The target is a DsrE-like protein from Zymobacter. The site on it is mostly helical, with some adjoining loops, and mixes hydrophobic and charged side chains. Every structure and binding outcome we discuss is a computational prediction, not an experimental measurement.

Here is the target's sequence: MAATSLLITLNHAPHGSAWAREGLEVALVAASLDQSVTLLLAGDGVFVALRGQEAGPLGQKGTLRMLEGLEMYDIGPIQVDKASLKARGLSSDHLIEGCVMCDARALLSRHANILVF

And here is the antibody Fv we start from: VH: DVQLQESGPSLVKPSQTLSLTCSVTGDSITNKGNSWIRKFPGNRLEYMGYVNWQGRAYYNPSLKSRISITRDTSKNQYYLDLNSVTTEDTATYYCANRSGAYWGQGTLVTVSA VL: DIVLTQSPATLSVTPGNSVSLSCRASQSIELFLHWYQQKSHESPRLLIKAASILASGIPSRFSGSGSGTDFTLSINSVETEDFGMYFCQQLASRSSTFGGGTKLEIK

Here is the predicted structure of the unmutated complex.
């Protein structure tokens, strides 16, 4: 059974590009238009949710602040691909509050509407 | 349609605990969060805190030592407890969903000896 | 805490004229700003989400703009039912805050 929410997948780190920020802005707009939104961090996107990040010149501060603000829009737990964390030597202890570990392949297979950033 | 309604005492004595209930109808709160906001005389709003979908609460730092926000998903209710009240806690108390799209009608609580 | 400063505190307007209300944040809140209207004896009513997105059921004479620290609520051709208090709220942090409000009153 496919989920009815929009799945927004972040595959890029907050440093070095604007992809992560663009995905978070789409999530905010979609949620503000009453669309159900699920946020998935996979690949290098897992770095978006690291604890203790300092703002960088390419919007690192803005992406962490956006993640915190999205919680207020009833975007549920941030889905973080377990395999992507393991491949990067990370565990859930490295992540901000509000994250849950998932199997990204299973989550993607359950959604009909997917945007990738 | 989702509705929220605050209930509790309208008069509380100083030093006591103010306890309010937010009853939700029209939807389950199992995977939802909720906020408490109060409006003082003079039309100033203060965000008191919220409880998230996991039942974890986050509080306004000015209230952190005296406030508790909880929920009971089996009763579909959220709760506010504010300890050690003073007359400065006299306000209209609201519960609202986290986006601010749905608000209760508010309940006036007067703190007076 | 993120402080929101609303100006002016009171705005007198003749119905049919247009107005703009200001909300300024003490630090960047990106787009995480809501606008509310509150009339006497009523609960707050959400007008604008995410700085510029009109909430469901709100007349198109209301609009919002801004990002970062400076935000504006505009009301084109004010109607008599628009008089009341207007508040901004930041949702950029778990410790959300409100502005002090602007009272819109008949001139």
């Amino acid at each position: 059974m496919a989920a009815t929410s929009l799945l927004i997948t972040l595959n890029h780190a907050p440093h070095g590009s604007a992809w992560a920020r663009e995905g978070l802005e789409v999530a905010l707009v979609a949620a503000s238009l009453d669309q159900s939104v699920t946020l998935l961090l996979a690949g290098d996107g897992v770095f978006v949710a690291l604890r203790g990040q300092e703002a960088g010149p390419l919007g690192q501060k803005g992406t962490l602040r956006m993640l915190e603000g999205l919680e207020m829009y009833d975007i549920g737990p941030i889905q973080v691909d377990k395999a992507s964390l393991k491949a990067r030597g990370l565990s859930s202890d490295h992540l901000i509050e509000g994250c849950v570990m998932c199997d990204a392949r299973a989550l993607l297979s359950r959604h009909a509407n997917i945007l990738v950033f | 349609d989702v509705q929220l309604q605050e209930s509790g005492p309208s008069l509380v004595k100083p030093s006591q605990t103010l306890s309010l209930t937010c009853s939700v109808t029209g939807d389950s709160i199992t995977n939802k969060g909720n906020s408490w906001i109060r409006k003082f005389p003079g039309n100033r709003l203060e965000y008191m805190g919220y409880v998230n979908w996991q039942g974890r609460a986050y509080y306004n730092p000015s209230l952190k030592s005296r406030i508790s926000i909880t929920r009971d998903t089996s009763k579909n209710q959220y709760y506010l407890d504010l300890n050690s009240v003073t007359t400065e806690d006299t306000a209209t108390y609201y519960c609202a969903n986290r986006s601010g799209a749905y608000w209760g009608q508010g309940t006036l609580v007067t703190v007076s000896a | 805490d993120i402080v929101l400063t609303q100006s002016p505190a009171t705005l007198s307007v003749t119905p049919g004229n247009s107005v703009s209300l200001s909300c300024r944040a003490s630090q960047s809140i990106e787009l995480f700003l809501h606008w509310y209207q509150q009339k006497s004896h009523e609960s707050p009513r959400l007008l604008i989400k995410a700085a510029s997105i009109l909430a469901s059921g709100i007349p198109s004479r209301f609009s919002g703009s801004g990002s970062g620290t400076d935000f504006t609520l505009s009301i084109n051709s004010v109607e008599t039912e628009d008089f009341g208090m207007y508040f901004c709220q930041q949702l950029a942090s778990r410790s959300s805050t409100f502005g002090g409000g602007t009272k819109l009153e008949i001139k």

Antibody residues carry HC or LC, for heavy or light chain, and are numbered sequentially along each chain. Residues without a prefix belong to the target.

## Step 1: LC 34 and 91

We begin with LC H34→N and LC L91→W. The histidine lies against Y73 and hydrogen-bonds to it, while the leucine rests on M72. The modelled interface deteriorates sharply, so the starting design remains the current lead. No reliable pose emerges, and we cannot separate the two effects.

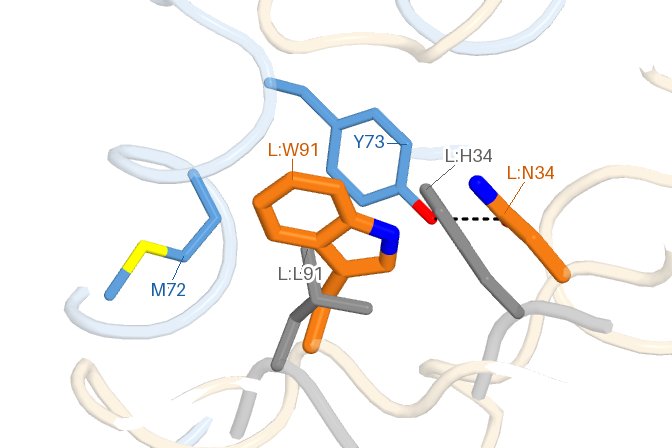
LC H34→N and LC L91→W near M72 and Y73, with old side chains gray, new ones orange and target residues blue. These views use one predicted model apiece and draw its polar contacts as dashes; the text goes by what most predictions agree on, which may be fewer bonds.

## Step 2: HC 30

HC T30→S removes a methyl group from a residue with no lasting target contact. The change is predicted to be neutral, and we keep threonine. Serine makes no steady contact either, which probably explains the indifference.

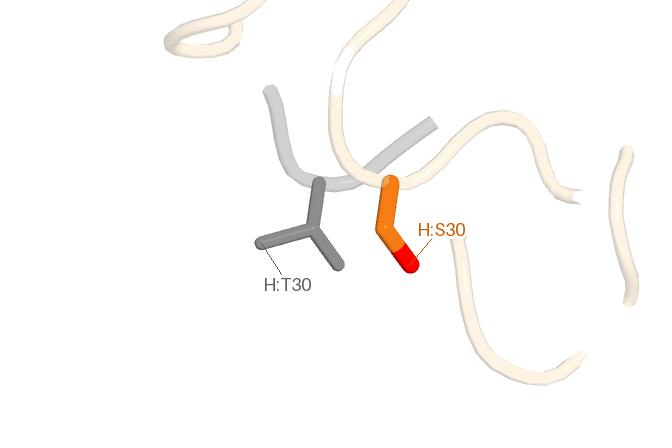
HC T30→S, with no target residue near enough to draw.

## Step 3: LC 49

LC K49→T replaces a framework lysine that touches S32, hydrogen-bonds to its backbone and forms a salt bridge with D34. The modelled interface holds level, and lysine stays. Threonine retains only the packing on S32, while HC R98 gains a hydrogen bond to the M72 backbone. The lysine's polar contacts seem dispensable.

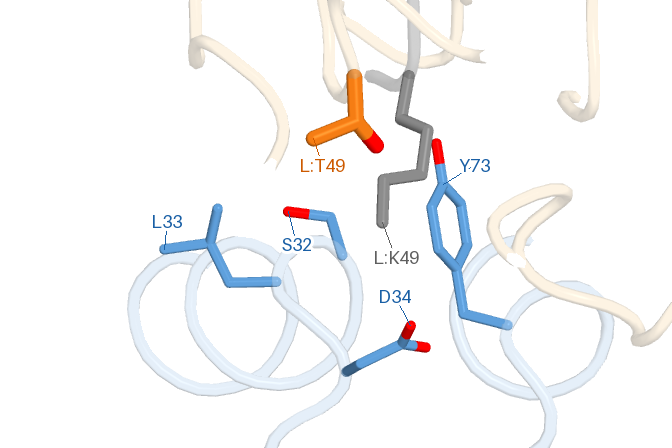
LC K49→T beside S32, L33, D34 and Y73.

## Step 4: HC 58 and LC 53

Next come HC Y58→H and LC I53→P. The tyrosine hydrogen-bonds to E97, and the isoleucine covers V29 and S32. This pair is predicted to be deleterious and is dropped. Histidine scarcely reaches E97, and proline keeps S32 but loses V29. Either loss could be responsible.

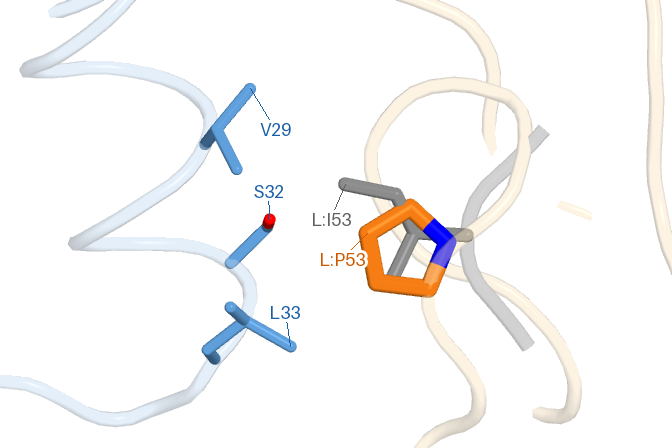
LC I53→P beside V29, S32 and L33.

## Step 5: HC 54 and 98

Now we try HC Q54→Y with HC R98→N. The glutamine has no steady partner. The arginine lies against E71 and M72, with a salt bridge to E71 and a hydrogen bond to its backbone. The modelled interface improves, and this becomes the current lead.

Tyrosine reaches E97 and G98, hydrogen-bonding to the latter's backbone, while asparagine keeps the M72 contact. Elsewhere, HC N52 meets E71, LC R94 meets E68, and LC E30 approaches the similarly charged E25. The new loop contacts may outweigh the lost salt bridge, but neither change is tested alone.

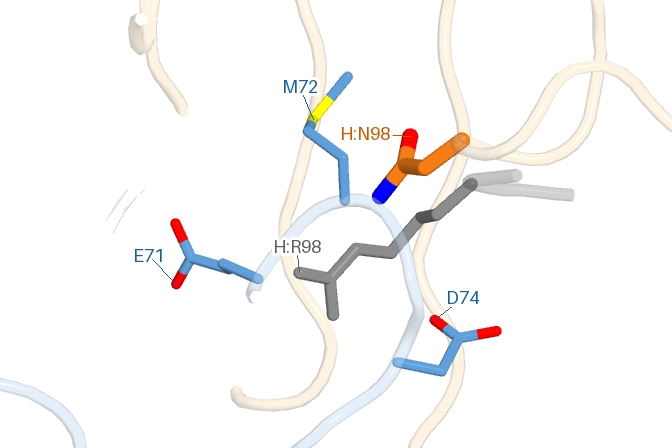
HC R98→N near E71, M72 and D74.

## Step 6: LC 34 and 92

LC H34→Y alters the histidine bonded to Y73, and LC A92→H replaces an alanine that only grazes R65. Together they are predicted to be strongly deleterious, and we keep neither. The new histidine contacts R65, and the tyrosine touches Y73 without the hydrogen bond. LC F32 also loses L70. Perhaps the larger ring at LC 34 disturbs a close fit, though either change may contribute.

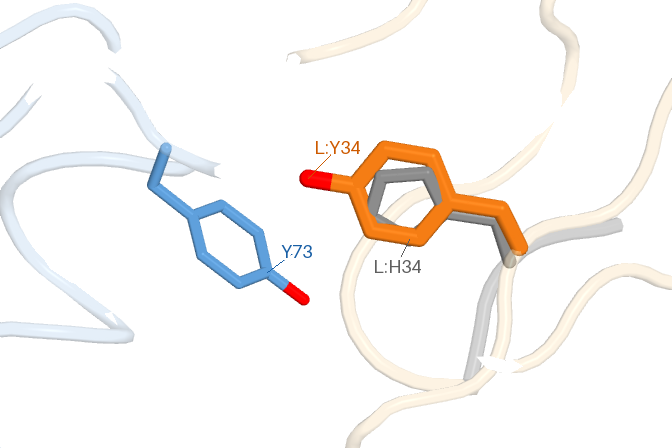
LC H34→Y beside Y73.

## Step 7: HC 33

HC G33→L adds a side chain where glycine makes no stable contact. The change is predicted to be beneficial and joins the current lead. Leucine settles against E71 and M72, and its backbone hydrogen-bonds to D74. HC W53 picks up E71 and I75, HC N98 trades packing on M72 for a bond to its backbone, and HC N52 lets go of E71. The leucine probably fills vacant space with nonpolar surface.

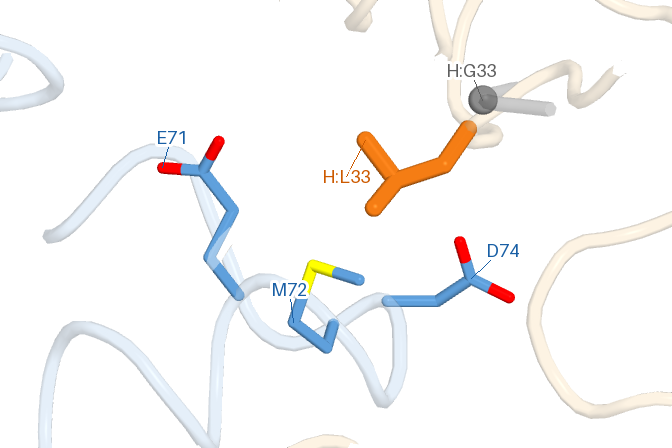
HC G33→L near E71, M72 and D74.

## Step 8: LC 30

LC E30→D shortens an acid that pairs with R21 but sits near the negative E25. The prediction is neutral, so glutamate stays. Aspartate keeps the salt bridge and avoids E25, suggesting that the repulsion costs little.

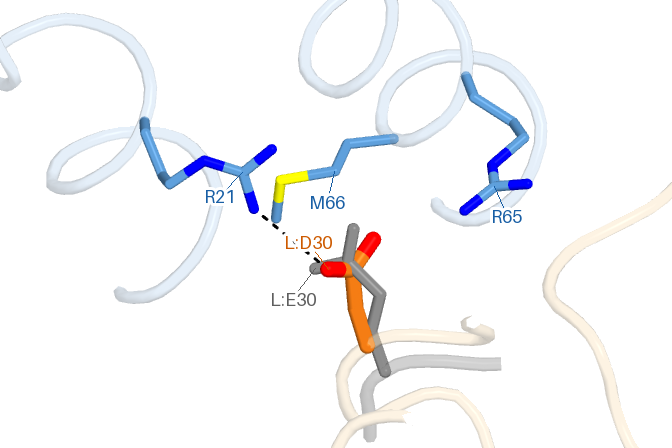
LC E30→D near R21, R65 and M66.

## Step 9: LC 92

LC A92→L enlarges an alanine that just brushes R65, E68 and G69. The modelled interface is about as good as before, and the current lead stands. Leucine rests on R65 and LC E30 gains M66, but LC R94 loses its bonds to E68, and LC A50 its backbone hydrogen bond to Y73. Gains and losses may cancel.

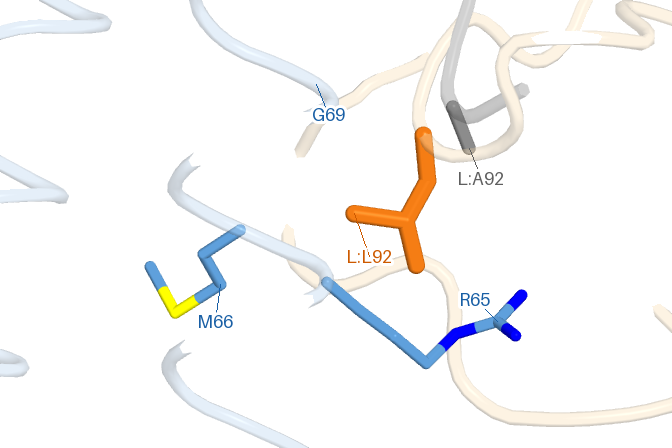
LC A92→L beside R65, M66 and G69.

## Step 10: HC 32 and LC 92

LC A92→L again replaces that lightly engaged alanine, now alongside HC K32→R, at a lysine that skims D74. The modelled interface improves, and both changes enter the current lead.

Leucine contacts R65 and M66, while arginine still only skims D74. HC N52 gains a hydrogen bond to E71, HC S99 replaces HC N98 in bonding to the M72 backbone, and some packing on G98 and L28 is lost. Since leucine alone was neutral, the arginine or the combination seems to matter, though the arginine's own contacts do not explain why.

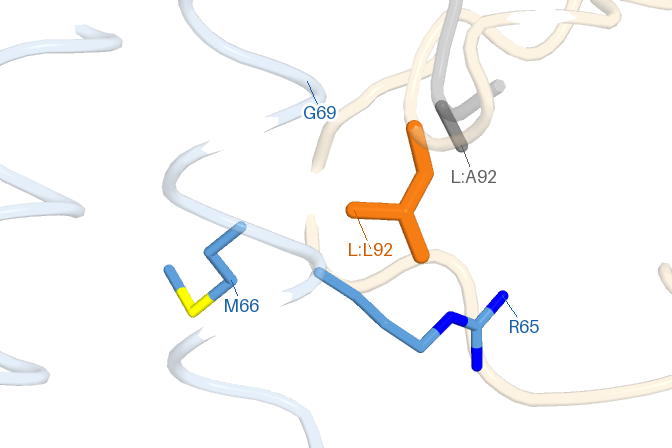
LC A92→L with R65, M66 and G69.

## Step 11: HC 100 and LC 30

HC G100→Q, at a glycine without steady contacts, accompanies LC E30→D, at the glutamate beside R21, E25 and M66. The pair is predicted to be neutral and is set aside. Glutamine finds no partner. Aspartate keeps the same neighbours and, like LC L31, now leans on E25, apparently to little effect.

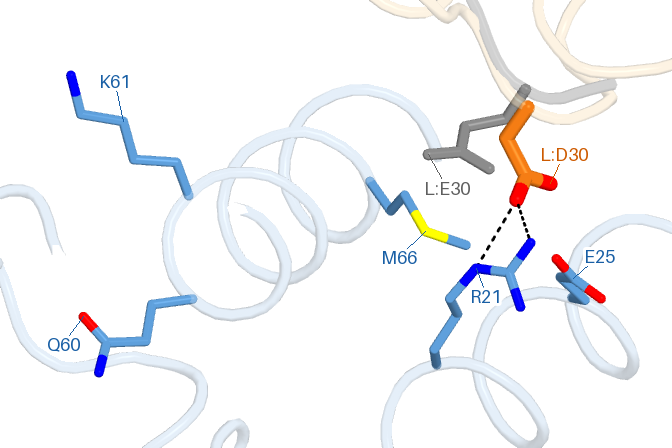
LC E30→D near R21, E25 and M66.

## Step 12: HC 52 and LC 91

Consider HC N52→G with LC L91→Y. The asparagine hydrogen-bonds to E71, and the leucine sits against M72 and Y73. The modelled interface deteriorates severely, and both are discarded. Without a dependable pose, we can only suspect the missing bond or crowding by the ring.

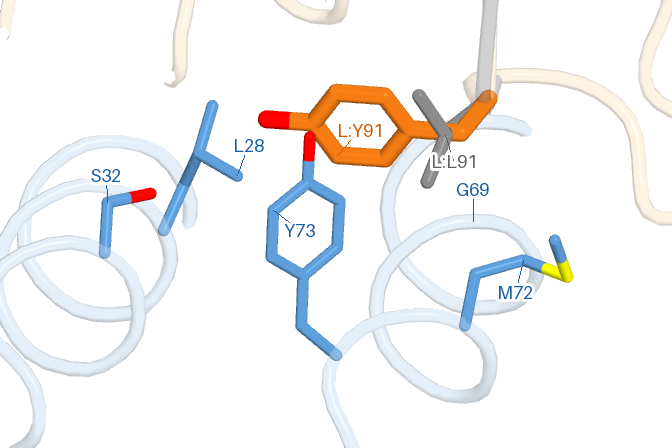
LC L91→Y laid onto the earlier design's pose, near L28, M72 and Y73.

## Step 13: LC 31 and 32

LC L31→I and LC F32→I alter neighbouring residues. The leucine hardly meets L28, while the phenylalanine spans L28, M66, G69, L70 and Y73. These changes are predicted to be highly deleterious and are not retained. The model cannot place this variant with confidence. Plausibly, a branched isoleucine cannot cover the surface that a flat ring does.

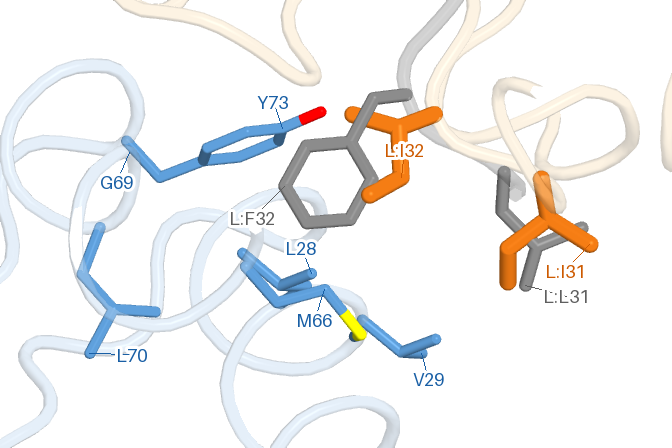
LC L31→I and LC F32→I near L28, M66, L70 and Y73.

## Step 14: HC 56 and LC 30

HC R56→S removes an arginine that touches E97 and forms a salt bridge with it, while LC E30→D shortens the partner of R21. The modelled interface fares much the same, so the current lead is unchanged. Serine loses E97, and aspartate keeps R21 while touching E25 and M66. The E97 bridge appears to add little, as is common when water competes for charges.

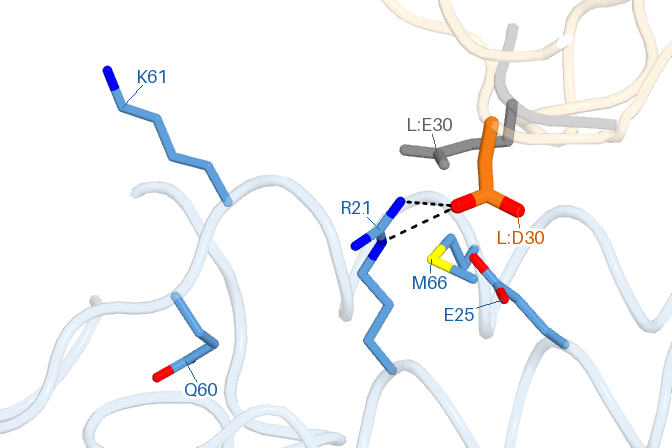
LC E30→D beside R21, E25 and M66.

## Step 15: HC 98

HC N98→G removes a side chain that by now only brushes D74. This is predicted to be neutral, and asparagine stays. Glycine grazes M72, HC S99 now bonds to the M72 backbone through its own backbone, and new hydrogen bonds link HC Y54 to E71 and LC R94 to the E97 backbone. The side chain seems unnecessary here.

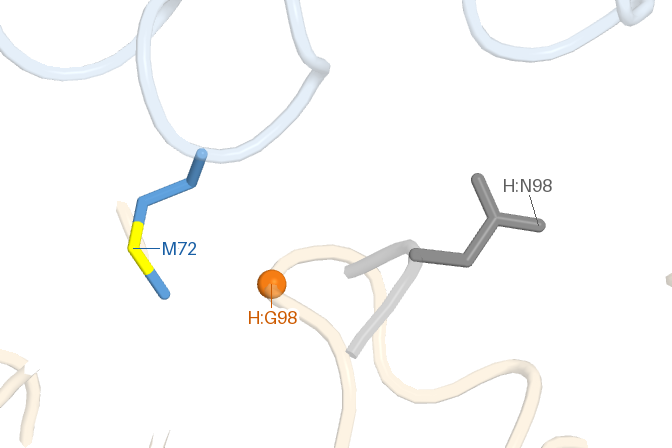
HC N98→G near M72, with the old binder laid onto the new pose.

## Step 16: LC 32 and 33

LC F32→S replaces the ring lying across L28, M66, G69, L70 and Y73, and LC L33→Y replaces a leucine in faint contact with Y73. The modelled interface deteriorates greatly, and we keep neither. Serine hardly reaches L28 and Y73, and tyrosine adds no contact. LC H34 loses its hydrogen bond, LC E30 loses M66, and LC A50 loses L28. The missing ring is the likelier cause.

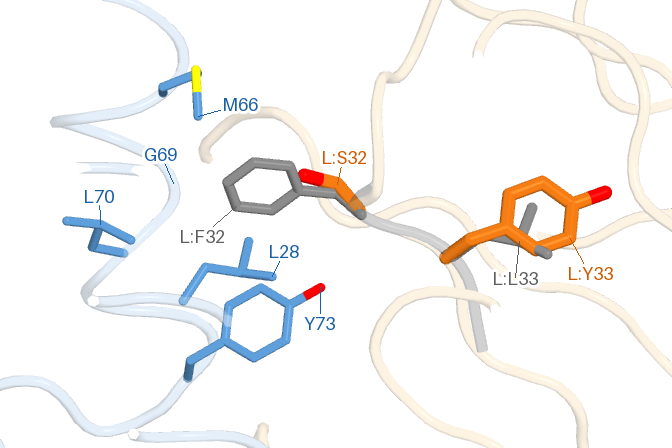
LC F32→S and LC L33→Y near L28, M66, L70 and Y73.

## Step 17: LC 91

LC L91→Y now comes alone, at the leucine touching M72 and Y73. It is predicted to be severely deleterious, so leucine stays. Tyrosine holds M72 but loses Y73, while HC Y47 and HC S99 lose their contacts with M72. A bulky ring probably fits poorly where the chains meet, which could also explain steps 1 and 12.

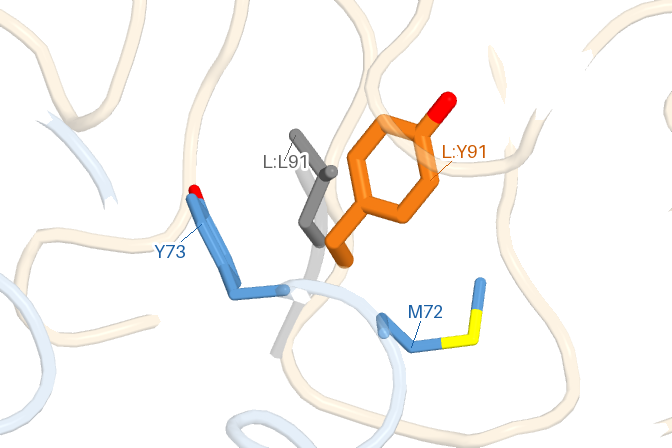
LC L91→Y beside M72 and Y73.

## Step 18: LC 32

LC F32→D puts an acid in place of the ring covering L28, M66, G69, L70 and Y73. The modelled interface deteriorates steeply, and phenylalanine remains. Aspartate hydrogen-bonds to Y73, but the ring's packing vanishes and LC A50 loses L28. A polar bond apparently cannot replace broad hydrophobic contact.

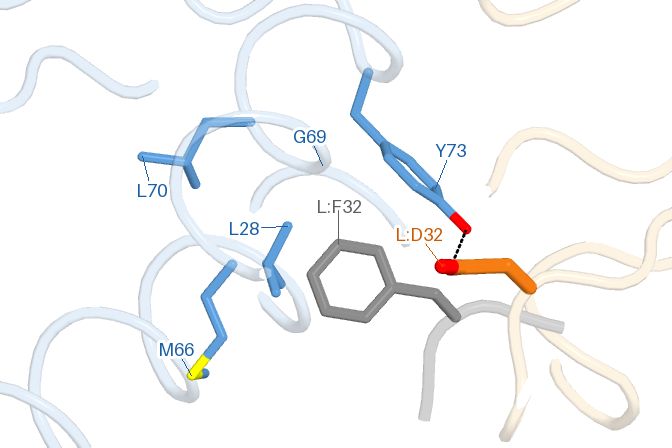
LC F32→D near L28, M66, G69, L70 and Y73.

## What this target wants

The best design comes from step 10 and carries HC K32→R, HC G33→L, HC Q54→Y, HC R98→N and LC A92→L. Its interface is confidently modelled and predicted to be far better than the starting one.

Here is its sequence: VH: DVQLQESGPSLVKPSQTLSLTCSVTGDSITNRLNSWIRKFPGNRLEYMGYVNWYGRAYYNPSLKSRISITRDTSKNQYYLDLNSVTTEDTATYYCANNSGAYWGQGTLVTVSA VL: DIVLTQSPATLSVTPGNSVSLSCRASQSIELFLHWYQQKSHESPRLLIKAASILASGIPSRFSGSGSGTDFTLSINSVETEDFGMYFCQQLLSRSSTFGGGTKLEIK

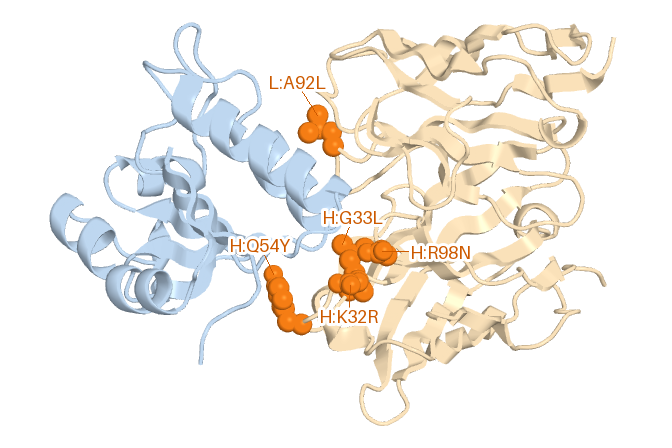
The whole final complex, with the target pale blue, the binder pale orange and side chains that differ from the start as orange spheres.

The predictions favor a close hydrophobic fit around M72, Y73 and the patch beside L28. That means a broad aromatic ring at LC 32, leucine at LC 91, and probably a hydrogen-bonding histidine at LC 34. On the heavy chain they favor leucine over glycine at HC 33, with the aromatic HC Y50 and HC W53 covering nearby surface. Tyrosine at HC 54 with asparagine at HC 98, and arginine at HC 32 with leucine at LC 92, are supported only as pairs.

The salt bridges tested look more forgiving: either acid serves at LC 30, and the charges at LC 49 and HC 56 seem optional. The predictions disfavor histidine at HC 58 combined with proline at LC 53. Above all, they argue against bulky rings at LC 91 and against small or charged replacements for the ring at LC 32.